A binder for this site on a PqqD family protein from the Bacteria candidate phyla faces mixed chemistry. Nonpolar side chains lie beside a strand with backbone groups available for hydrogen bonding, and charged residues border both. Covering this surface displaces water, so any polar group that becomes buried needs a new partner.

The target sequence is: MNEPISLASRIAIREDVLSRDLDGELVLLDLRTGVYCSLDPLGTRIWTLTQEGRPLADVVRLVVEEYEITPERFSADLLSFVSSMREKGLVQVDPAPPR

The starting binder, a nanobody, is: QVQLVESGGGLVQAGGSLRLSCAASGLTFSLYAMGWFRQAPGKEREFVAAILRDGTTYYADSVKGRFTISRDNSKNTQYLQMNSLKPEDTAVYYCAAIFAFNVVGGEDYDYWGQGTQVTVSS

Backbone model:
């Protein structure tokens, strides 16, 4: 069931994970396990964009426009970040839905 | 490919000072939070210090007041200034980096260096 993560992937928060914004930094709590983590402002921005149903390629474009960074290096950072979130049990990675 | 390369370790007498450096490549350094960990022989790796993207710093109680973490984004490098060294500070010191998370003191960092030995003799 775990699809390889690519820039065409979309992610969704798992249903048992609560997210709350605390002064521009998102806090994630797994309601079943009590596992707690928080995202810094960049991580929070990335998360917000992914929850709008965008493929990761769109997230790269939008963040690169907001920061003076290269899309190649940011893409690698983003894919690693999403992989880490999936390994923590906080997200599911879906194939792109039909449009 | 991300590389974190520590330097500046060595042998020093108790009460002395060392400055560790960690040079990063293959990542957008300014977007990362950085940390230092250490592992003494026969012990678990433990948190030493962290510095967030915004410059906020955190320290383990055992080093607070003696160690200072800093970063220079223009050089893709973080530093650990270690003063008033004690034999208990003897360990391999590891640089660590994480993207997008506030992970202070936890060991769930994305990238790790190979370590640099610090030996404090009495």
């Amino acid at each position: 069931m775990n699809e390889p993560i690519s820039l065409a992937s979309r992610i969704a928060i798992r249903e048992d994970v609560l997210s709350r914004d605390l002064d521009g930094e998102l806090v994630l709590l797994d309601l079943r396990t009590g596992v707690y983590c928080s995202l810094d402002p960049l991580g929070t921005r990335i998360w917000t964009l992914t929850q709008e149903g965008r493929p990761l390629a769109d997230v790269v474009r939008l963040v690169v426009e907001e920061y003076e960074i290269t899309p190649e290096r940011f893409s690698a950072d983003l894919l690693s970040f999403v992989s880490s979130m999936r390994e923590k049990g906080l997200v599911q990675v879906d194939p792109a839905p039909p449009r | 490919q991300v590389q974190l390369v520590e330097s500046g370790g060595g042998l020093v007498q108790a009460g002395g000072s060392l400055r560790l450096s960690c040079a990063a490549s293959g990542l957008t350094f300014s977007l990362y939070a950085m940390g230092w960990f250490r592992q003494a022989p026969g012990k678990e790796r433990e948190f030493v210090a962290a510095i967030l993207r915004d410059g906020t710093t955190y320290y383990a109680d055992s080093v607070k007041g003696r160690f200072t973490i800093s970063r220079d984004n223009s050089k893709n490098t973080q530093y650990l200034q270690m003063n008033s060294l004690k034999p208990e500070d003897t360990a391999v010191y590891y640089c660590a980096a994480i993207f997008a998370f506030n992970v202070v003191g936890g060991e769930d960092y994305d990238y790790w260096g190979q370590g640099t030995q610090v030996t404090v003799s009495s």

All structures and binding effects here come from calculation, not experiment. Residues are numbered sequentially along each chain, not by an antibody convention. Each step makes one change to the template, the best design so far, and is judged against it.

In the binder's CDR3, F99 sits among target residues L42, I46, F74, D77 and F81. How does F99L affect the predicted favourability of binding? It drops sharply, and the variant cannot be placed reliably on the target. Leucine is still hydrophobic, so the size and flat shape of the ring probably matter.

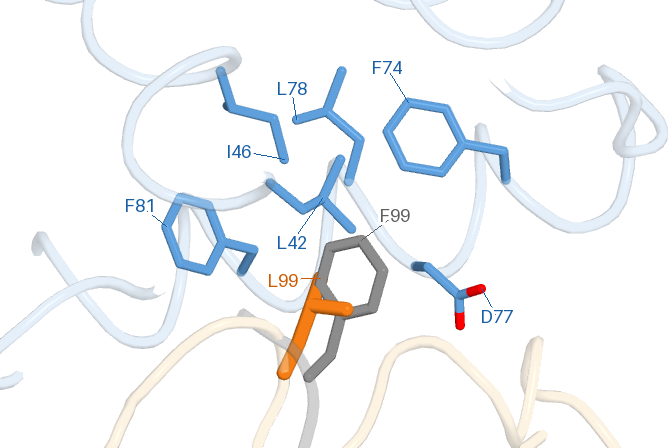
F99L beside target L42, I46, F74 and F81, with the old side chain gray, the new one orange and target residues blue. In every panel, a dashed line is a polar contact in that particular model; the text goes by what most predictions agree on, which may be fewer bonds.

The binder's A100 rests against target F81 and forms a backbone hydrogen bond with target D40. Does A100K tend to improve or spoil modelled binding? It spoils it badly, leaving no dependable binding arrangement. Although D40 is acidic, there may be no room for lysine where the backbones meet.

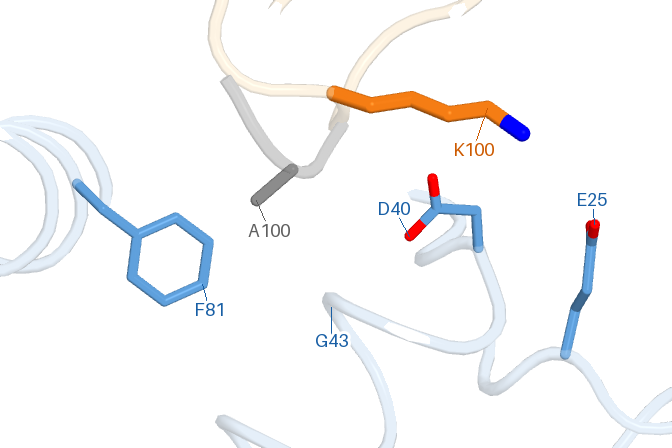
A100K with target E25, D40, G43 and F81.

Would A100R, replacing the same alanine beside target D40 and F81, be a move backward? Yes, predicted binding worsens greatly, and the complex becomes uncertain. Arginine offers more hydrogen bonds than lysine but presumably meets the same shortage of space.

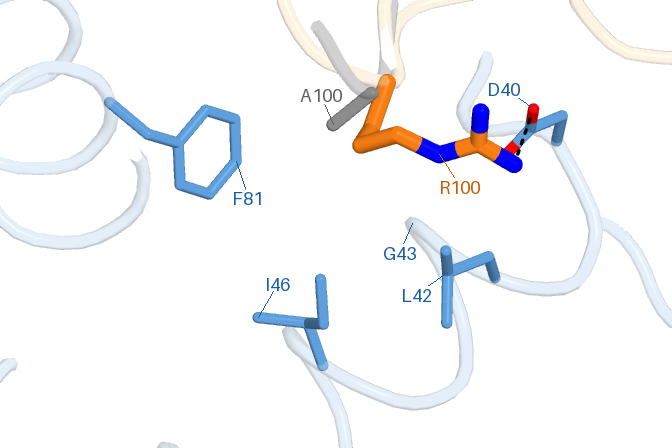
A100R with target D40, G43, I46 and F81.

The binder's N102 hydrogen-bonds to target E25, S38 and the L39 backbone, lies against D40, and pairs its own backbone with that of S38. What is the consequence of N102R? Predicted binding is enhanced. Arginine keeps the backbone pairing and trades the other hydrogen bonds for a salt bridge with E25, which plausibly suits this acidic patch better. N102R enters the template.

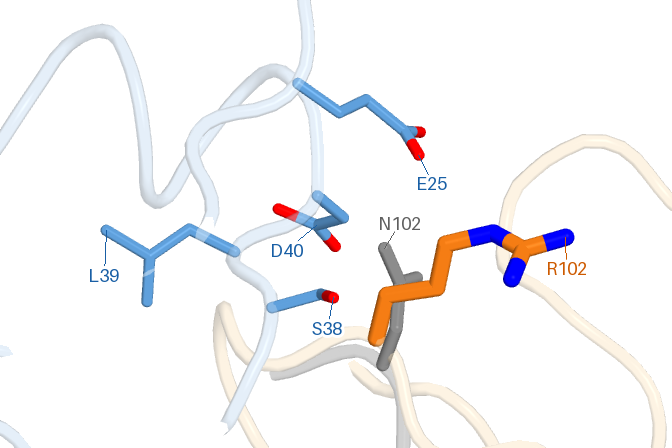
N102R with target E25, S38, L39 and D40.

The binder's F101 nestles against target C37, L39, F81, M85 and K88. What does F101D do to computed affinity? It goes far down, and no trustworthy placement emerges. Despite the nearby K88, this surface is mostly nonpolar, and burying a carboxylate there is probably costly.

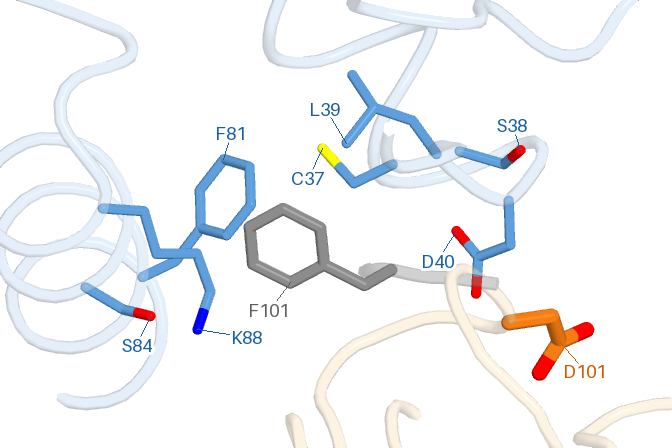
F101D overlaid on the template's pose, with target C37, L39, F81 and K88.

The binder's R102 now holds the salt bridge to target E25 and touches S38 and D40. Is R102Q expected to help or harm binding? It harms it severely. Glutamine touches the same residues and keeps the backbone bond to S38, but the salt bridge is gone, pointing to the value of positive charge here.

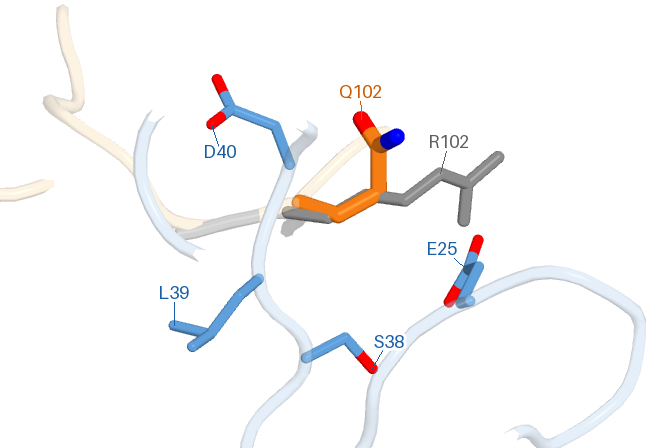
R102Q with target E25, S38, L39 and D40.

Would F99E, replacing the binder's ring among target L42, I46, F74, D77 and F81, be a setback? Yes, predicted binding is far worse, with no convincing fit. Glutamate would bring a charge among hydrophobic side chains and close to the like-charged D77.

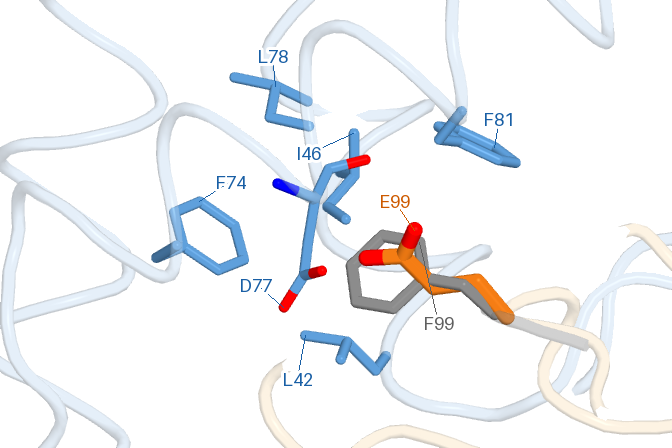
F99E overlaid on the template's pose, with target L42, I46, F74, D77 and F81.

In CDR1, the binder's L31 leans on target L42, I69 and F74. How would you sum up L31H? Modelled binding is greatly reduced, and the binder's position is left in doubt. A polar, rigid imidazole is probably a poor substitute for leucine against this greasy patch.

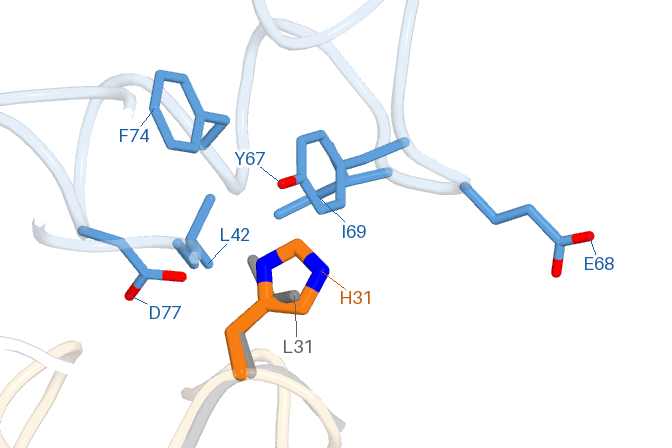
L31H with target L42, Y67, I69 and F74.

A100F puts an aromatic ring where the binder's alanine meets target D40 and F81. How does the predicted strength of binding respond? It falls steeply, again without a credible complex. Since a nonpolar residue fares as poorly as the charged ones, bulk seems a likelier problem than charge alone.

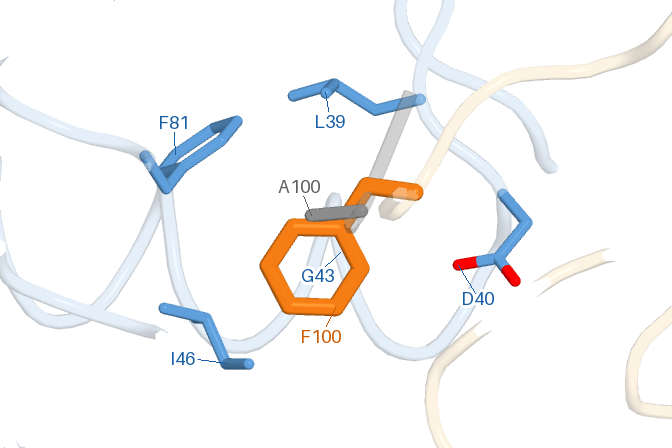
A100F with target L39, D40, G43, I46 and F81.

In CDR2, the binder's R53 forms a salt bridge with target D40. Does R53Y tend to improve or spoil predicted binding? It improves it. Tyrosine settles against target P41, L42 and Y67. Elsewhere, the binder's T28, L31 and R102 gain contact with target I69, Y67 and L39 respectively, while its D108 loses a salt bridge to K88. The added nonpolar contact may outweigh the lost ion pairs, which water weakens when they are exposed. The template takes on R53Y.

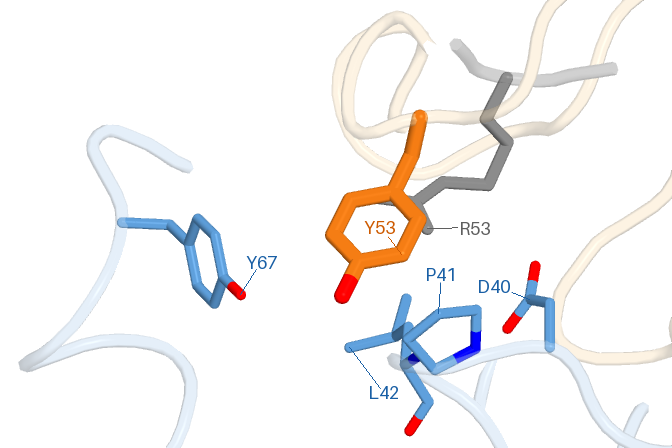
R53Y with target D40, P41, L42 and Y67.

The binder's neighbouring L52 only grazes target E25. Would L52T be a move backward? No, it is a move forward in predicted binding. Threonine makes no lasting target contact, the binder's T28 loses its hydrogen bonds to target D77, and R102 lies less closely against E25 while keeping the salt bridge. These contacts do not explain the gain. L52T is carried forward.

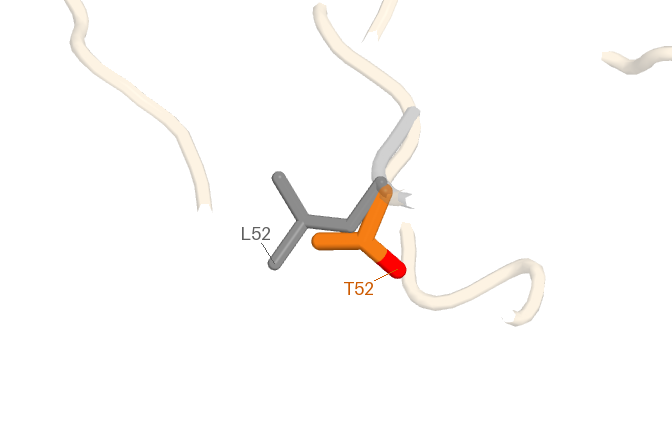
L52T with the old binder overlaid on the new pose and no target residue near enough to draw.

A100S adds just a hydroxyl to the binder's alanine, which still contacts target D40 and F81. What follows for binding? It is predicted to be much reduced, with no reliable docking. Even this small addition is not tolerated, suggesting a very tight space where a hydroxyl may also lack a partner.

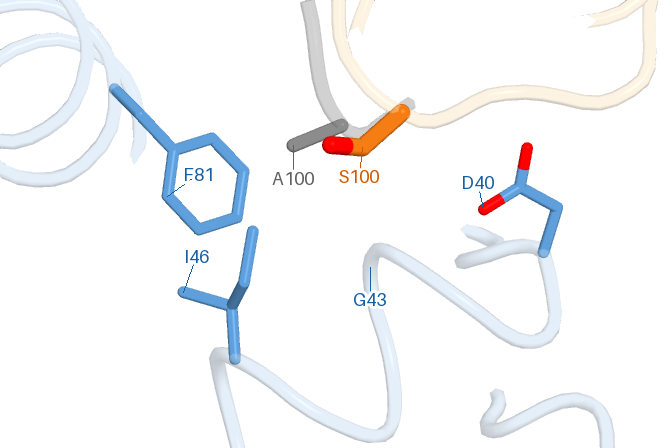
A100S with target D40, G43, I46 and F81.

The binder's R102 bridges to target E25 and lies along S38. How is the computed favourability of binding affected by R102W? It goes down a long way. Tryptophan retains only the backbone bond to S38, although the binder's T28 regains a hydrogen bond to target D77. As with glutamine, losing the charge is the likely cost.

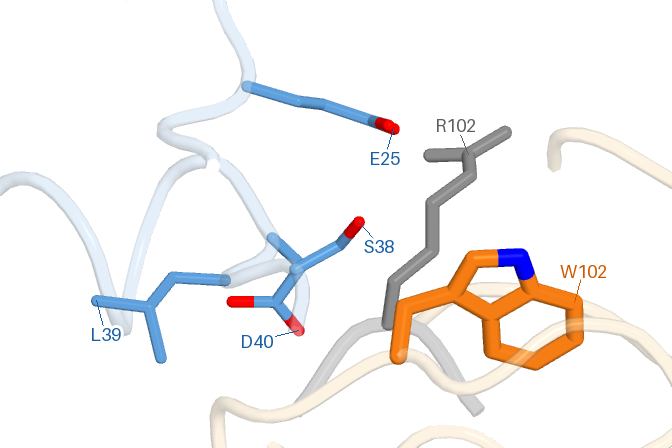
R102W with target E25, S38, L39 and D40.

The binder's G26, in CDR1, just brushes target R73. Does G26Y help or hinder modelled binding? It seems to do neither, so the template keeps glycine. Tyrosine also only skims R73, probably because this position lies too far out to add useful contact.

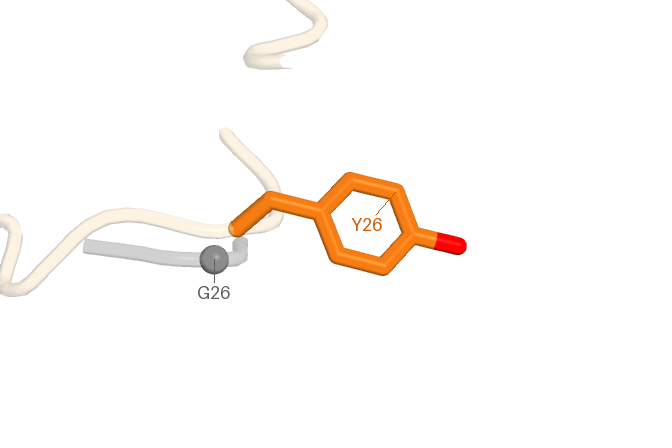
G26Y, with no target residue close enough to show.

The binder's F101 now contacts target S84 as well as C37, L39, F81, M85 and K88. Would F101S be a setback? Yes, predicted binding worsens. Serine makes only glancing contact with the target's C37 to D40 stretch and F81, while the binder's T28 recovers hydrogen bonds to D77. Serine probably leaves the ring's space empty but avoids the buried charge of aspartate, which would explain the milder loss.

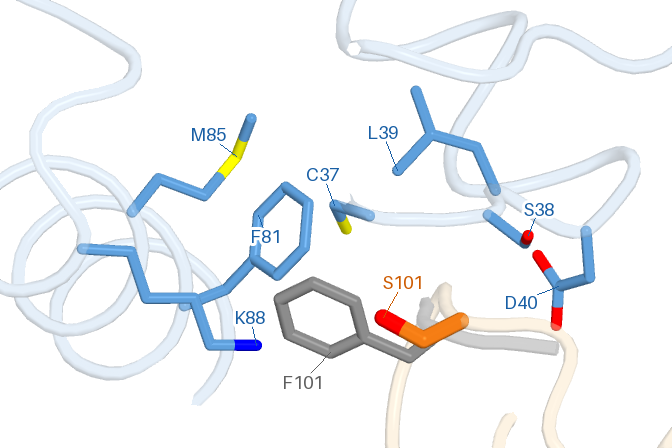
F101S with target C37, L39, F81, M85 and K88.

R102K exchanges one basic residue for another where the binder meets target E25 and S38. How would you summarise its effect? Predicted binding is reduced, though less than with the neutral replacements. Lysine keeps both the salt bridge and the backbone bond, so the contacts do not account for the loss. Arginine's broad guanidinium group may simply engage the carboxylate better.

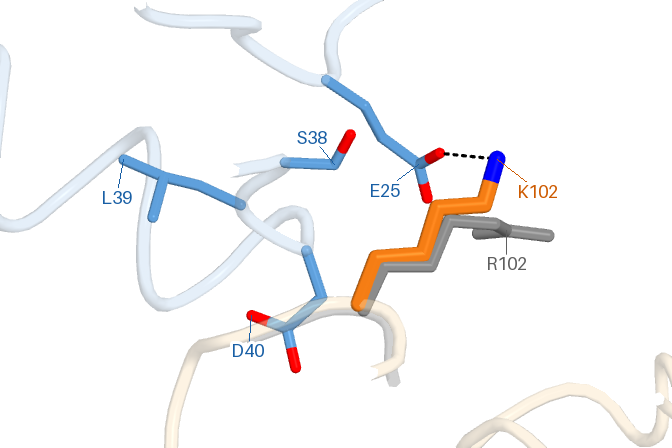
R102K with target E25, S38, L39 and D40.

In CDR3, the binder's Y111 hydrogen-bonds to target R73 and D77 and rests against D77. What does Y111L do to expected affinity? It goes down. Leucine makes no persistent target contact, probably lacking both the reach and the hydroxyl that this charged pair favours.

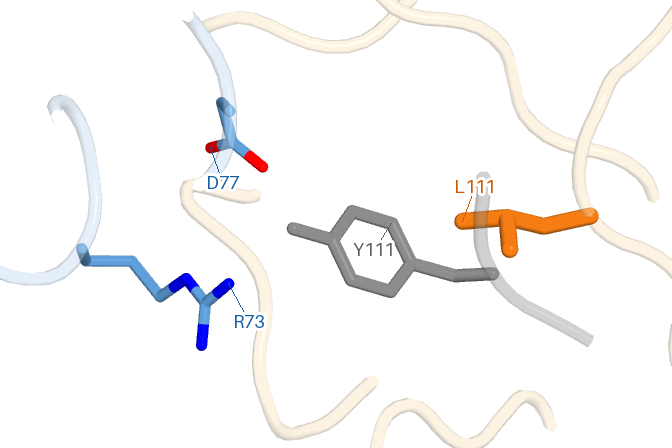
Y111L with target R73 and D77.

The best design overall is L52T/R53Y/N102R, predicted to bind far better than the starting nanobody, with a confidently modelled interface.

Its sequence is: QVQLVESGGGLVQAGGSLRLSCAASGLTFSLYAMGWFRQAPGKEREFVAAITYDGTTYYADSVKGRFTISRDNSKNTQYLQMNSLKPEDTAVYYCAAIFAFRVVGGEDYDYWGQGTQVTVSS

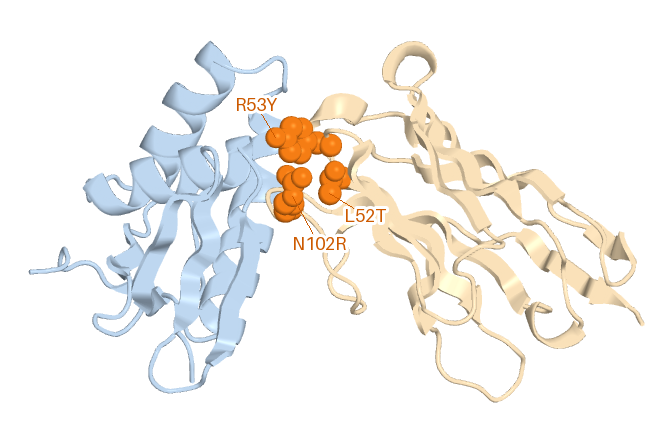
The whole final complex, with the target pale blue, the binder pale orange and the side chains that differ from the start as orange spheres.

The predictions favour an interface built around binder positions 99 to 102. Phenylalanine at 99 fills the space among target L42, I46, F74 and F81, and another at 101 covers C37, L39, F81 and M85. Between them, position 100 needs to stay as small and nonpolar as alanine, its backbone bonded to target D40. Position 102 pairs with the target's S38 backbone and prefers a positive charge for E25, with arginine ahead of lysine.

Around this core, the models prefer leucine to histidine at binder position 31, and tyrosine at 111 for target R73 and D77. Tyrosine also suits 53, where in the final design it lies against target D40 and P41 and hydrogen-bonds to E25. Threonine is favoured at 52 for unclear reasons, and a ring at 26 adds nothing evident. By these predictions, the changes to avoid are smaller or acidic residues at 99 and 101, anything larger than alanine at 100, and loss of the positive charge at 102.